The target was an HTH crp-type domain-containing protein from Eubacteriales.

Target sequence, possibly a single domain: MLNIVSMKNISLTQKIEFTSKRTTREKLLAYLATEAKKSGSSHFCIPFNRQELADYLSVERSAMSAELSKLRDDGVLKFHKNQFDLL

Starting nanobody (VHH), numbered sequentially along the chain: QVQLVESGGGLVQAGASLRLSCAASGSGLNSPGSAMGWYRQAPGKQRELVAAISNSGDSTNYADSVKGRFTISRDRAKNMVYLQMNSLKPEDTAVYYCNFHVIGGYRLLQSWGQGTQVTVSS

Computed backbone of the complex, before any changes:
């Protein structure tokens, strides 16, 4: 992947896009895994509503909600309000 | 790496029952935040969740189309996951895949079996 475009001739934004950066999905998964570990359980509550969580993760709320829905539909998690189950 | 081997598929008449088994092996099977499940794919359709069960066994999730007919269970000591399928319908015809997944920090890590065919004739 790094050899697709010369590193010398791409903008910093394009370089970040081609190399690696944390997406909304990655930030969300990292947060939820951390909260599960802190609680000692795959069932836990978070201290944020959706807007607060999006702000905390520095992501767009609509993108975060879409990722949550994808994860639920894929059977990876369940949620209701601020309660989550990692499956 | 986790390896998954499904068994128990076959051809049955509508209304019959089948029990699918998934034998899991490898490292990381008992990781916190991991889960196992069954997914299915019919010809020309996307793979869909059938049922999932958390590592502890305390939390389950079922597709609406199978609730009340299918039951997922596990034997943690034997690293086995089972899908009891009752009151089978022709629309349950699909390849059934066992899945293991865990959220490994910032990524979802998944392993899939090769699948077992279930065919339900009318």
């Amino acid at each position: 992947m790094l050899n697709i475009v010369s590193m010398k001739n791409i903008s910093l934004t394009q370089k970040i896009e081609f190399t690696s950066k944390r997406t909304t999905r990655e930030k969300l998964l990292a947060y939820l895994a951390t909260e599960a570990k802190k609680s000692g359980s795959s069932h836990f509550c978070i201290p944020f509503n959706r807007q607060e969580l999006a702000d905390y993760l520095s992501v767009e709320r609509s993108a975060m909600s879409a990722e949550l829905s994808k994860l639920r539909d894929d059977g990876v998690l369940k949620f209701h309000k601020n309660q989550f189950d990692l499956l | 790496q986790v390896q998954l081997v499904e068994s128990g598929g076959g051809l049955v008449q509508a209304g019959a029952s089948l029990r699918l088994s998934c034998a899991a092996s490898g490292s990381g099977l008992n990781s916190p935040g991991s889960a196992m499940g069954w997914y299915r794919q019919a010809p020309g359709k996307q793979r869909e969740l059938v049922a999932a069960i958390s590592n502890s066994g305390d939390s389950t999730n079922y597709a609406d189309s199978v609730k009340g007919r299918f039951t997922i269970s596990r034997d943690r000591a034997k690293n086995m996951v089972y899908l009891q399928m009752n009151s089978l319908k022709p629309e349950d015809t699909a390849v059934y895949y066992c899945n293991f997944h865990v959220i490994g920090g910032y990524r979802l890590l998944q392993s899939w079996g090769q699948g077992t065919q279930v065919t339900v004739s009318s």

All structures and outcomes were computed predictions, and none was measured in the laboratory.

## Step 1: Ser54 and Gly105

The edits p.Ser54Val and p.Gly105Asp had one predicted consequence for complex formation: a loss. In the binder, Ser54 (CDR2) had grazed target Ser42, Leu86 and Leu87, while Gly105 (CDR3) had shared a backbone hydrogen bond with target Ala30. The variant could not be placed reliably, so neither edit could be singled out, and the starting sequence remained the working design.

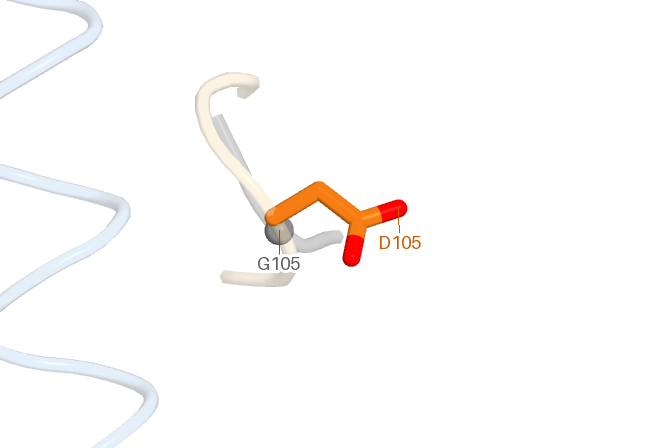
Close-up of p.Gly105Asp, with the old side chain gray and the new one orange; target residues, blue elsewhere, are too distant to be drawn. Throughout, dashed lines are the polar contacts of just the one model drawn; the description keeps to bonds found in a majority of the models.

## Step 2: Ala35

Following p.Ala35Leu, predicted affinity decreased relative to the working design. Ala35 (CDR1) had rested against Leu87, the last residue of the target sequence. With leucine, no dependable complex emerged, suggesting too little room for a larger side chain. Alanine was retained.

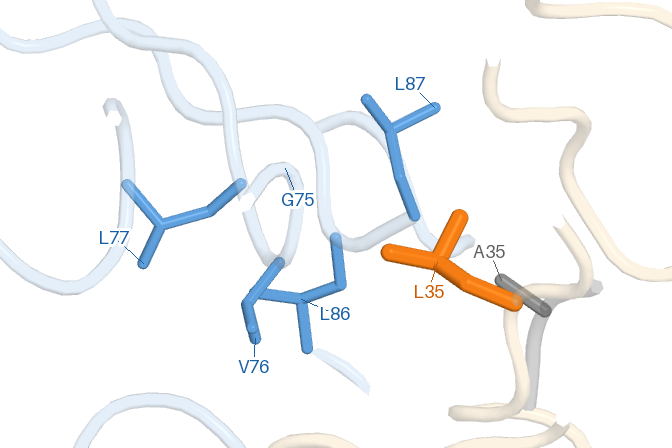
The p.Ala35Leu variant laid onto the earlier pose, with target Gly75, Val76, Leu77, Leu86 and Leu87.

## Step 3: Tyr106

The p.Tyr106Asp variant performed worse than the working design in the prediction. The CDR3 tyrosine had lain against target Arg22 and Glu26, whereas the variant's position was uncertain. Aspartate offers little packing surface and may have been repelled by Glu26. The edit was dropped.

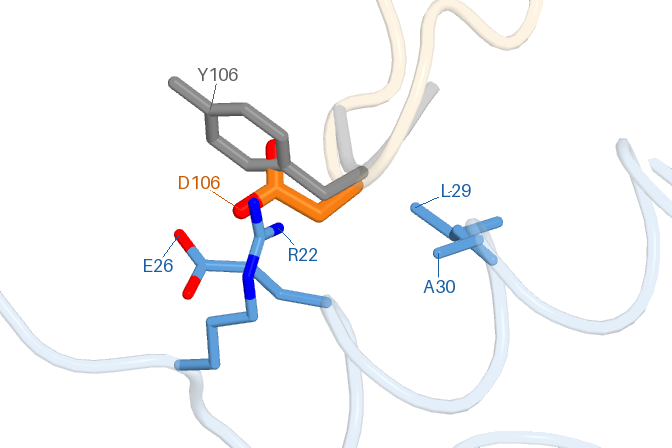
The p.Tyr106Asp variant laid onto the earlier pose, with target Arg22, Glu26, Leu29 and Ala30.

## Step 4: Pro32 and Gly33

The likely effect of p.Pro32Ile with p.Gly33Pro was stronger predicted binding. Neither CDR1 position had made a lasting contact before. Now Ile32 brushed target Lys37, and Pro33 nestled against target Ala33, Lys37 and Leu86. Binder Ser59 gained a hydrogen bond to target Ser42, while Gly105 lost its bond to target Ala30. The added nonpolar contact plausibly outweighed that loss, and both edits entered the working design.

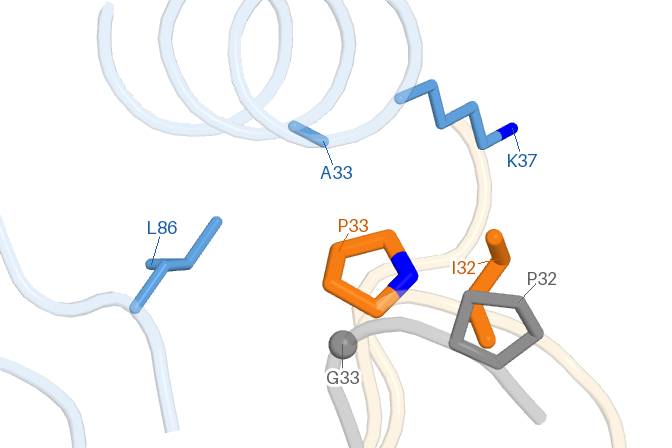
Close-up of p.Pro32Ile and p.Gly33Pro, with target Ala33, Lys37 and Leu86.

## Step 5: Ala52 and Tyr106

Under p.Ala52Tyr and p.Tyr106Phe, modelled affinity moved sharply downward. Ala52 (CDR2) had lightly touched target Gly75 and Leu87, and Tyr106 had covered target Arg22, Glu26 and Ala30. No trustworthy arrangement was found for the variant. Crowding at position 52 or loss of the hydroxyl at 106 could have been responsible, and both edits were discarded.

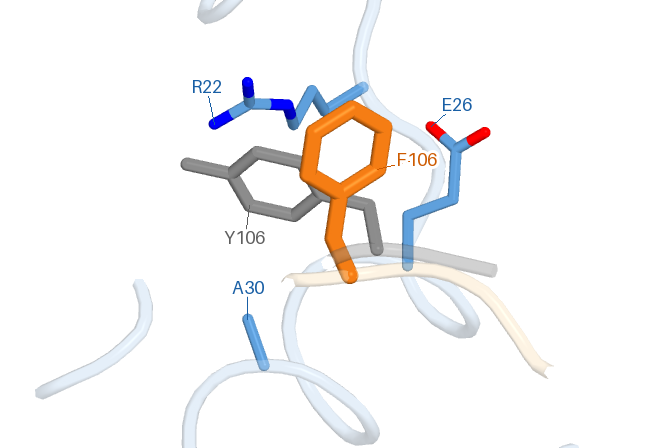
Close-up of p.Tyr106Phe, with target Arg22, Glu26 and Ala30.

## Step 6: Pro33 and Asn61

Together, p.Pro33Val and p.Asn61Asp were predicted to render the binder much less potent. Pro33 had met target Ala33, Lys37 and Leu86, and Asn61 (CDR2) had leaned on target Lys78 and Leu87. The variant lacked a well-defined pose, leaving the cause unresolved, although a negative charge near Lys78 might have seemed attractive. Neither edit was kept.

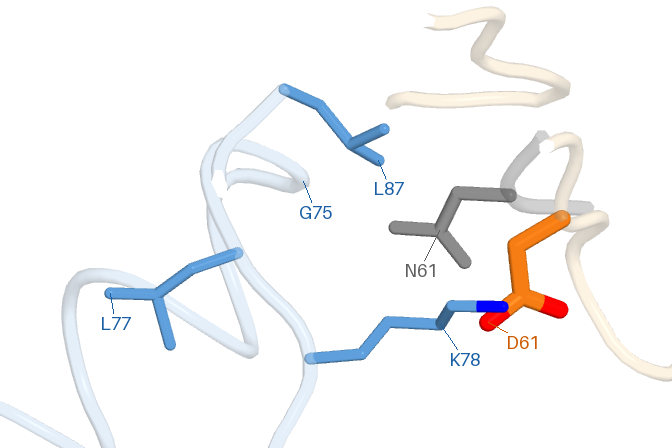
The p.Asn61Asp edit laid onto the earlier pose, with target Gly75, Leu77, Lys78 and Leu87.

## Step 7: Pro33 and Asn61

For p.Pro33Arg with p.Asn61Tyr, the computed consequence was a large loss in complex formation. Arg33 still reached target Ala33 and Leu86 but no longer the like-charged Lys37. Tyr61 left target Lys78 and only skimmed Leu87.

Binder Ile32 and Ser54 gained packing on target Gly40 and Leu87, respectively. However, binder Leu49 separated from target Gly75, Ser59 from Ser42, and His101 lost its packing on Leu87. These scattered changes suggested a shifted fit, and the pair was rejected.

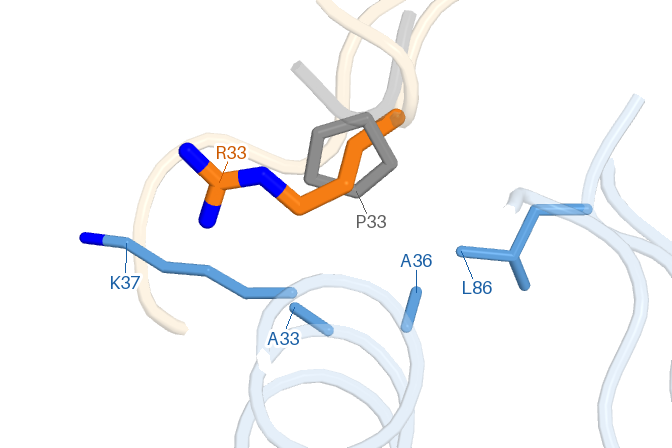
Close-up of p.Pro33Arg, with target Ala33, Ala36, Lys37 and Leu86.

## Step 8: Ser54

After p.Ser54Val alone, predicted affinity decreased steeply. In the working design, Ser54 hydrogen-bonded to target Ser42, and with valine the complex could not be modelled reliably. Valine lacks the hydroxyl and adds a branch, so polarity, size or both may have mattered. Serine stayed.

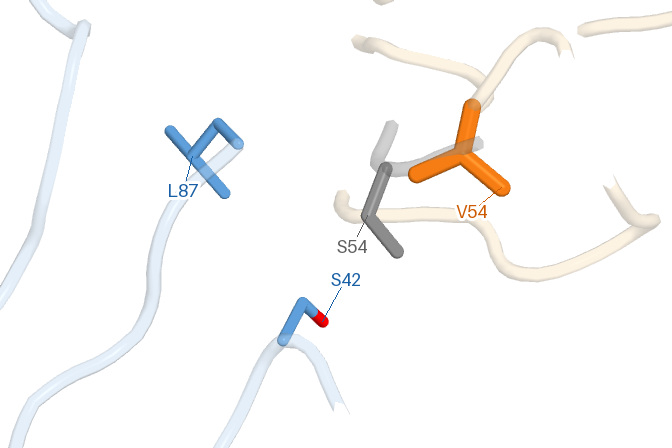
Close-up of p.Ser54Val, with target Ser42 and Leu87.

## Step 9: Ser54 and Asp58

The variant carrying p.Ser54Ile and p.Asp58Tyr was predicted to perform far worse than the working design. It replaced the serine bonded to target Ser42 and a CDR2 aspartate that just reached target Ser41 and Ser42. Its placement was uncertain. Isoleucine may have shared valine's drawbacks, though the tyrosine's part was unknown, and both edits were set aside.

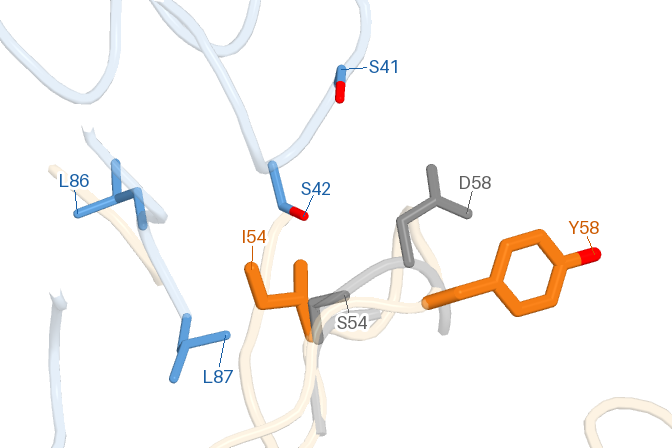
The p.Ser54Ile and p.Asp58Tyr variant laid onto the earlier pose, with target Ser41, Ser42, Leu86 and Leu87.

## Step 10: Ala35 and Gln110

With p.Ala35Gly and p.Gln110Arg, binding was expected to become much stronger. Gln110 (CDR3) had held no stable contact, but the longer arginine hydrogen-bonded to the backbone of target Asp74, at the end of a helix. Gly35 only grazed target Leu87, where alanine had packed.

Binder Ala52 settled onto target Gly75 and Leu87, and Ser54 onto Leu87. Binder Ser59 gave up its bond to target Ser42, and His101 its packing on Leu87. Removing a methyl group may have let CDR2 sit closer, but the edits' contributions were not separated. Both were carried forward.

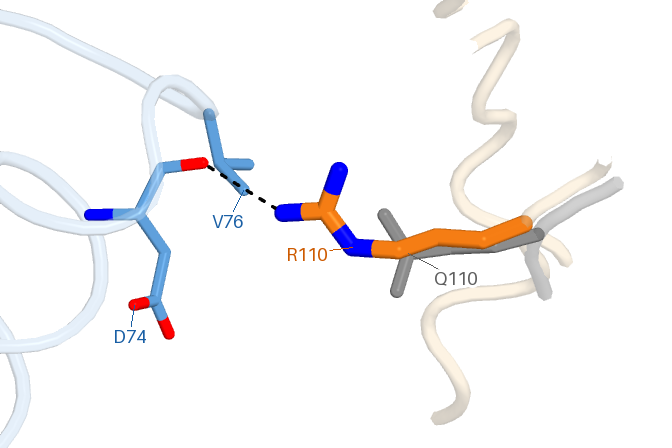
Close-up of p.Gln110Arg, with target Asp74 and Val76.

## Step 11: Ile103

Under p.Ile103Ala, computed affinity moved far downward. The CDR3 isoleucine had pressed against Leu29 and Ala33 on a target helix, whereas alanine made only marginal contact with Ala33. The shorter side chain probably left this hydrophobic patch poorly covered, and isoleucine was retained.

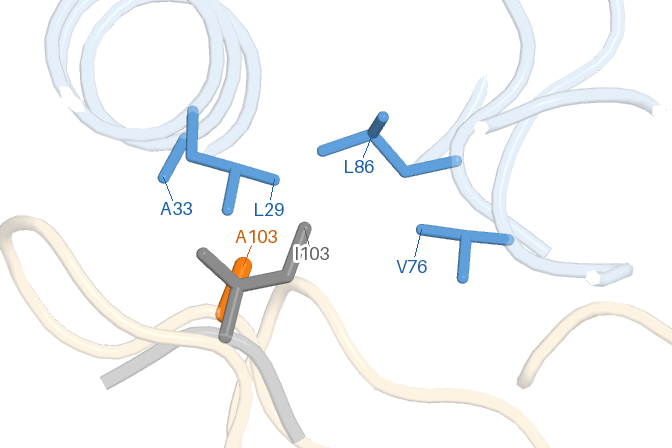
Close-up of p.Ile103Ala, with target Leu29, Ala33, Val76 and Leu86.

## Step 12: Arg110

The edit p.Arg110Ile was predicted to make the binder far less potent than the working design. The hydrogen bond to the backbone of target Asp74 disappeared, and isoleucine found no lasting partner. This single edit supported a role for arginine's long reach and hydrogen-bond donors, and it was not adopted.

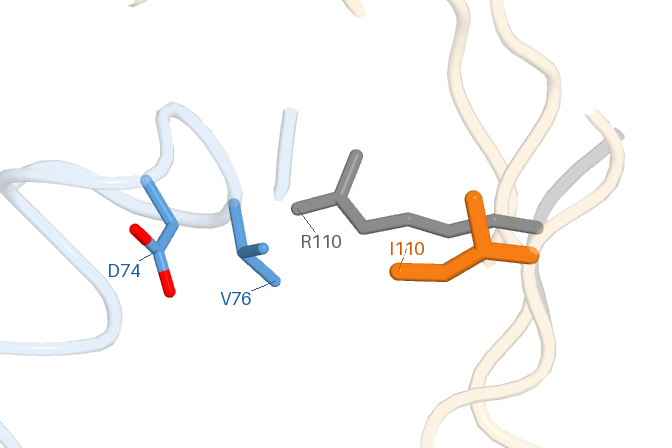
Close-up of p.Arg110Ile, with target Asp74 and Val76.

## Step 13: Ser59 and Leu108

For p.Ser59Gly with p.Leu108Ile, the modelled consequence for complex formation was a loss. Ser59 (CDR2) had been packed and hydrogen-bonded against target Asp85, while glycine merely brushed Leu87. In CDR3, Ile108 kept leucine's contact with target Val76 and added Leu29, and Ile103 also reached Val76. The extra packing may not have repaid the lost polar contact. Neither edit was kept.

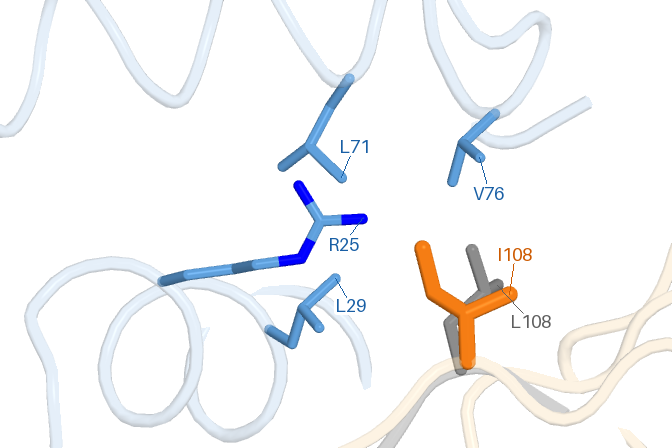
Close-up of p.Leu108Ile, with target Arg25, Leu29, Leu71 and Val76.

## Step 14: Ile53 and Thr60

Following p.Ile53Leu and p.Thr60Gln, both in CDR2, predicted affinity decreased. Position 53 still touched target Leu87 only lightly, and position 60 kept its backbone hydrogen bond to target Lys78. The contacts did not explain the decline, and the working design was unchanged.

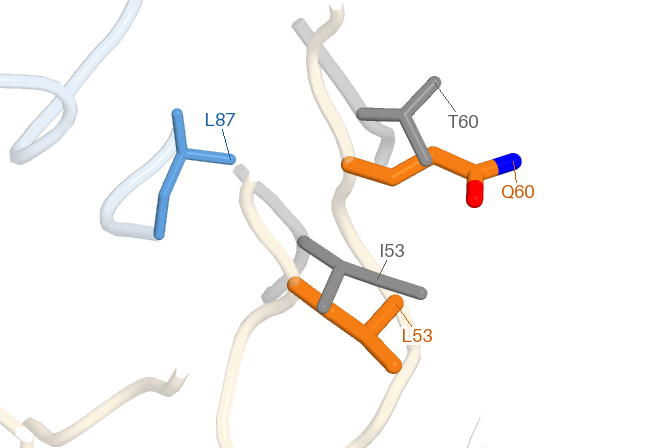
Close-up of p.Ile53Leu and p.Thr60Gln, with target Leu87.

## Step 15: Ser34 and Ser54

The p.Ser34Val and p.Ser54Tyr variant performed far worse than the working design in the prediction. Ser34 (CDR1) had skimmed target Leu87, and Ser54 had rested on it. No credible complex was obtained. As with valine and isoleucine at position 54, extra bulk was a plausible cause, though the edit at 34 may have contributed. Both serines stayed.

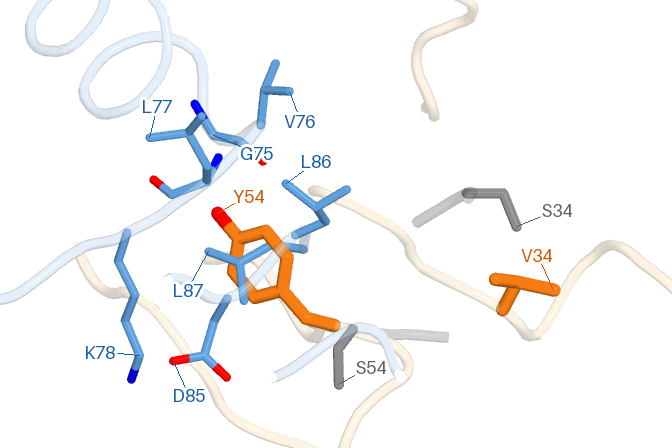
The p.Ser34Val and p.Ser54Tyr variant laid onto the earlier pose, with target residues including Lys78, Asp85, Leu86 and Leu87.

## Step 16: Ser34

The likely effect of p.Ser34Phe was much weaker predicted binding. Phenylalanine lost serine's faint contact with target Leu87 and formed no stable replacement. Binder Pro33 came away from target Ala33 and Leu86, and Ala52 from Leu87, although Ile103 gained target Val76 and Leu86. The large ring may have disturbed the neighboring loops, and the edit was dropped.

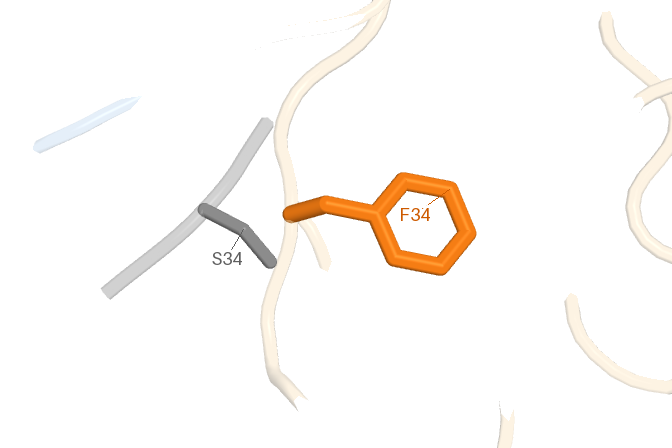
Close-up of p.Ser34Phe, with no target residue near enough to be drawn.

## Step 17: His101 and Arg110

Under p.His101Asn and p.Arg110Lys, modelled affinity moved steeply downward. Asn101 (CDR3) preserved the packing on target Val76 but lost histidine's hydrogen bond to the Leu87 backbone. Lys110 only grazed target Asp74 and Val76, so positive charge alone did not preserve arginine's bond. Binder Ala52 also left target Gly75, while Ile103 gained Leu86. Either missing bond could have been costly, and both edits were rejected.

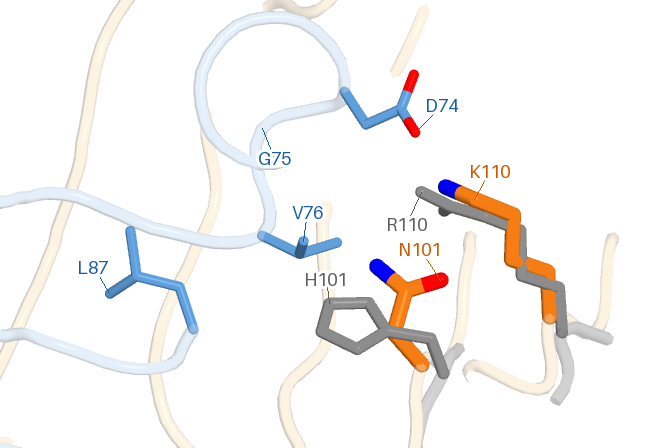
Close-up of p.His101Asn and p.Arg110Lys, with target Asp74, Gly75, Val76 and Leu87.

## Step 18: Ser59

The edit p.Ser59Trp was expected to leave the binder much less potent. Like serine, tryptophan packed and hydrogen-bonded against target Asp85, and it also reached His43. Binder Ala52, however, lost contact with target Leu87. The bulky ring may have displaced CDR2, but the contacts hardly accounted for so large a decline. Serine was retained.

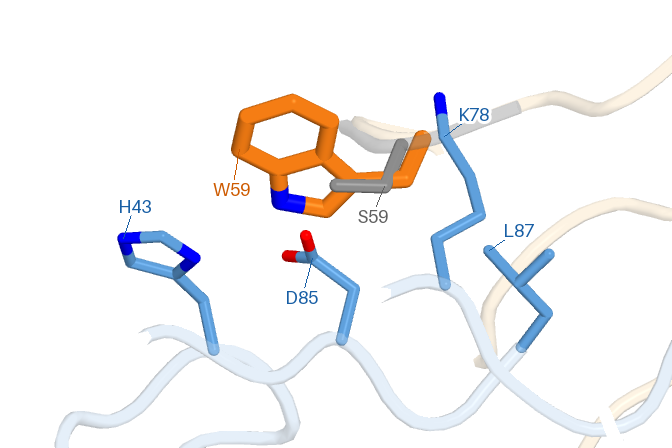
Close-up of p.Ser59Trp, with target His43, Lys78, Asp85 and Leu87.

## Step 19: Pro33

For p.Pro33Leu, the predicted consequence for complex formation was a gain. Proline had packed against target Ala33 and Leu86, whereas leucine lay against Ala33 and Lys37. Binder Ile32 also settled onto target Ala36, Gly40 and Ser41. A longer, uncharged side chain and a freer backbone may have helped CDR1 follow the end of this helix. The edit joined the working design.

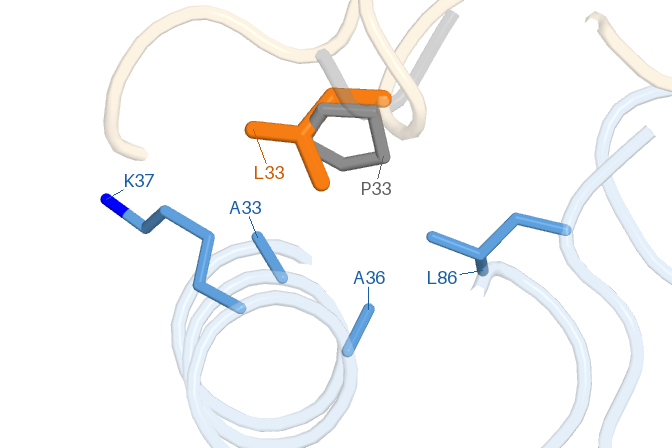
Close-up of p.Pro33Leu, with target Ala33, Ala36, Lys37 and Leu86.

## Final design and target preferences

The best design carried p.Pro32Ile, p.Gly33Leu, p.Ala35Gly and p.Gln110Arg. It was predicted to bind far better than the starting nanobody, through a confidently modelled interface.

Final sequence: QVQLVESGGGLVQAGASLRLSCAASGSGLNSILSGMGWYRQAPGKQRELVAAISNSGDSTNYADSVKGRFTISRDRAKNMVYLQMNSLKPEDTAVYYCNFHVIGGYRLLRSWGQGTQVTVSS

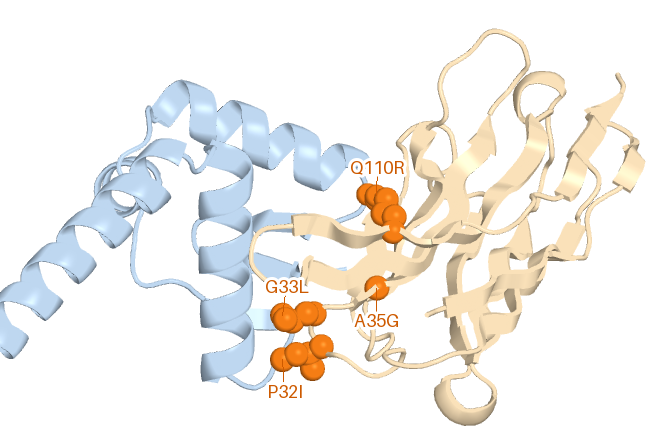
The final complex, with the target pale blue, the binder pale orange and the side chains that differ from the start as orange spheres.

The predictions favored nonpolar cover along the target's helical face. Binder Ile32 and Leu33 served the stretch from target Ala33 to Ser41, Ile103 covered Leu29, Ala33 and Leu86, and Tyr106 lay across Arg22, Glu26 and Ala30. Nearby, binder Leu108 and framework Leu49 rested on target Val76 and Gly75, respectively.

They also favored hydrogen bonds from binder Arg110 and framework Tyr39 to the backbone of target Asp74, from His101 to the Leu87 backbone, from Ser59 to Asp85, and from the Thr60 backbone to Lys78. Tyr39 and Leu49 were never varied.

Around target Leu87, small binder residues were preferred: Ser34, Gly35, Ala52 and Ser54. The predictions argued against adding bulk there or at position 59, shortening Ile103, placing aspartate at 106, or replacing Arg110, although the evidence for position 52 came only from a paired edit.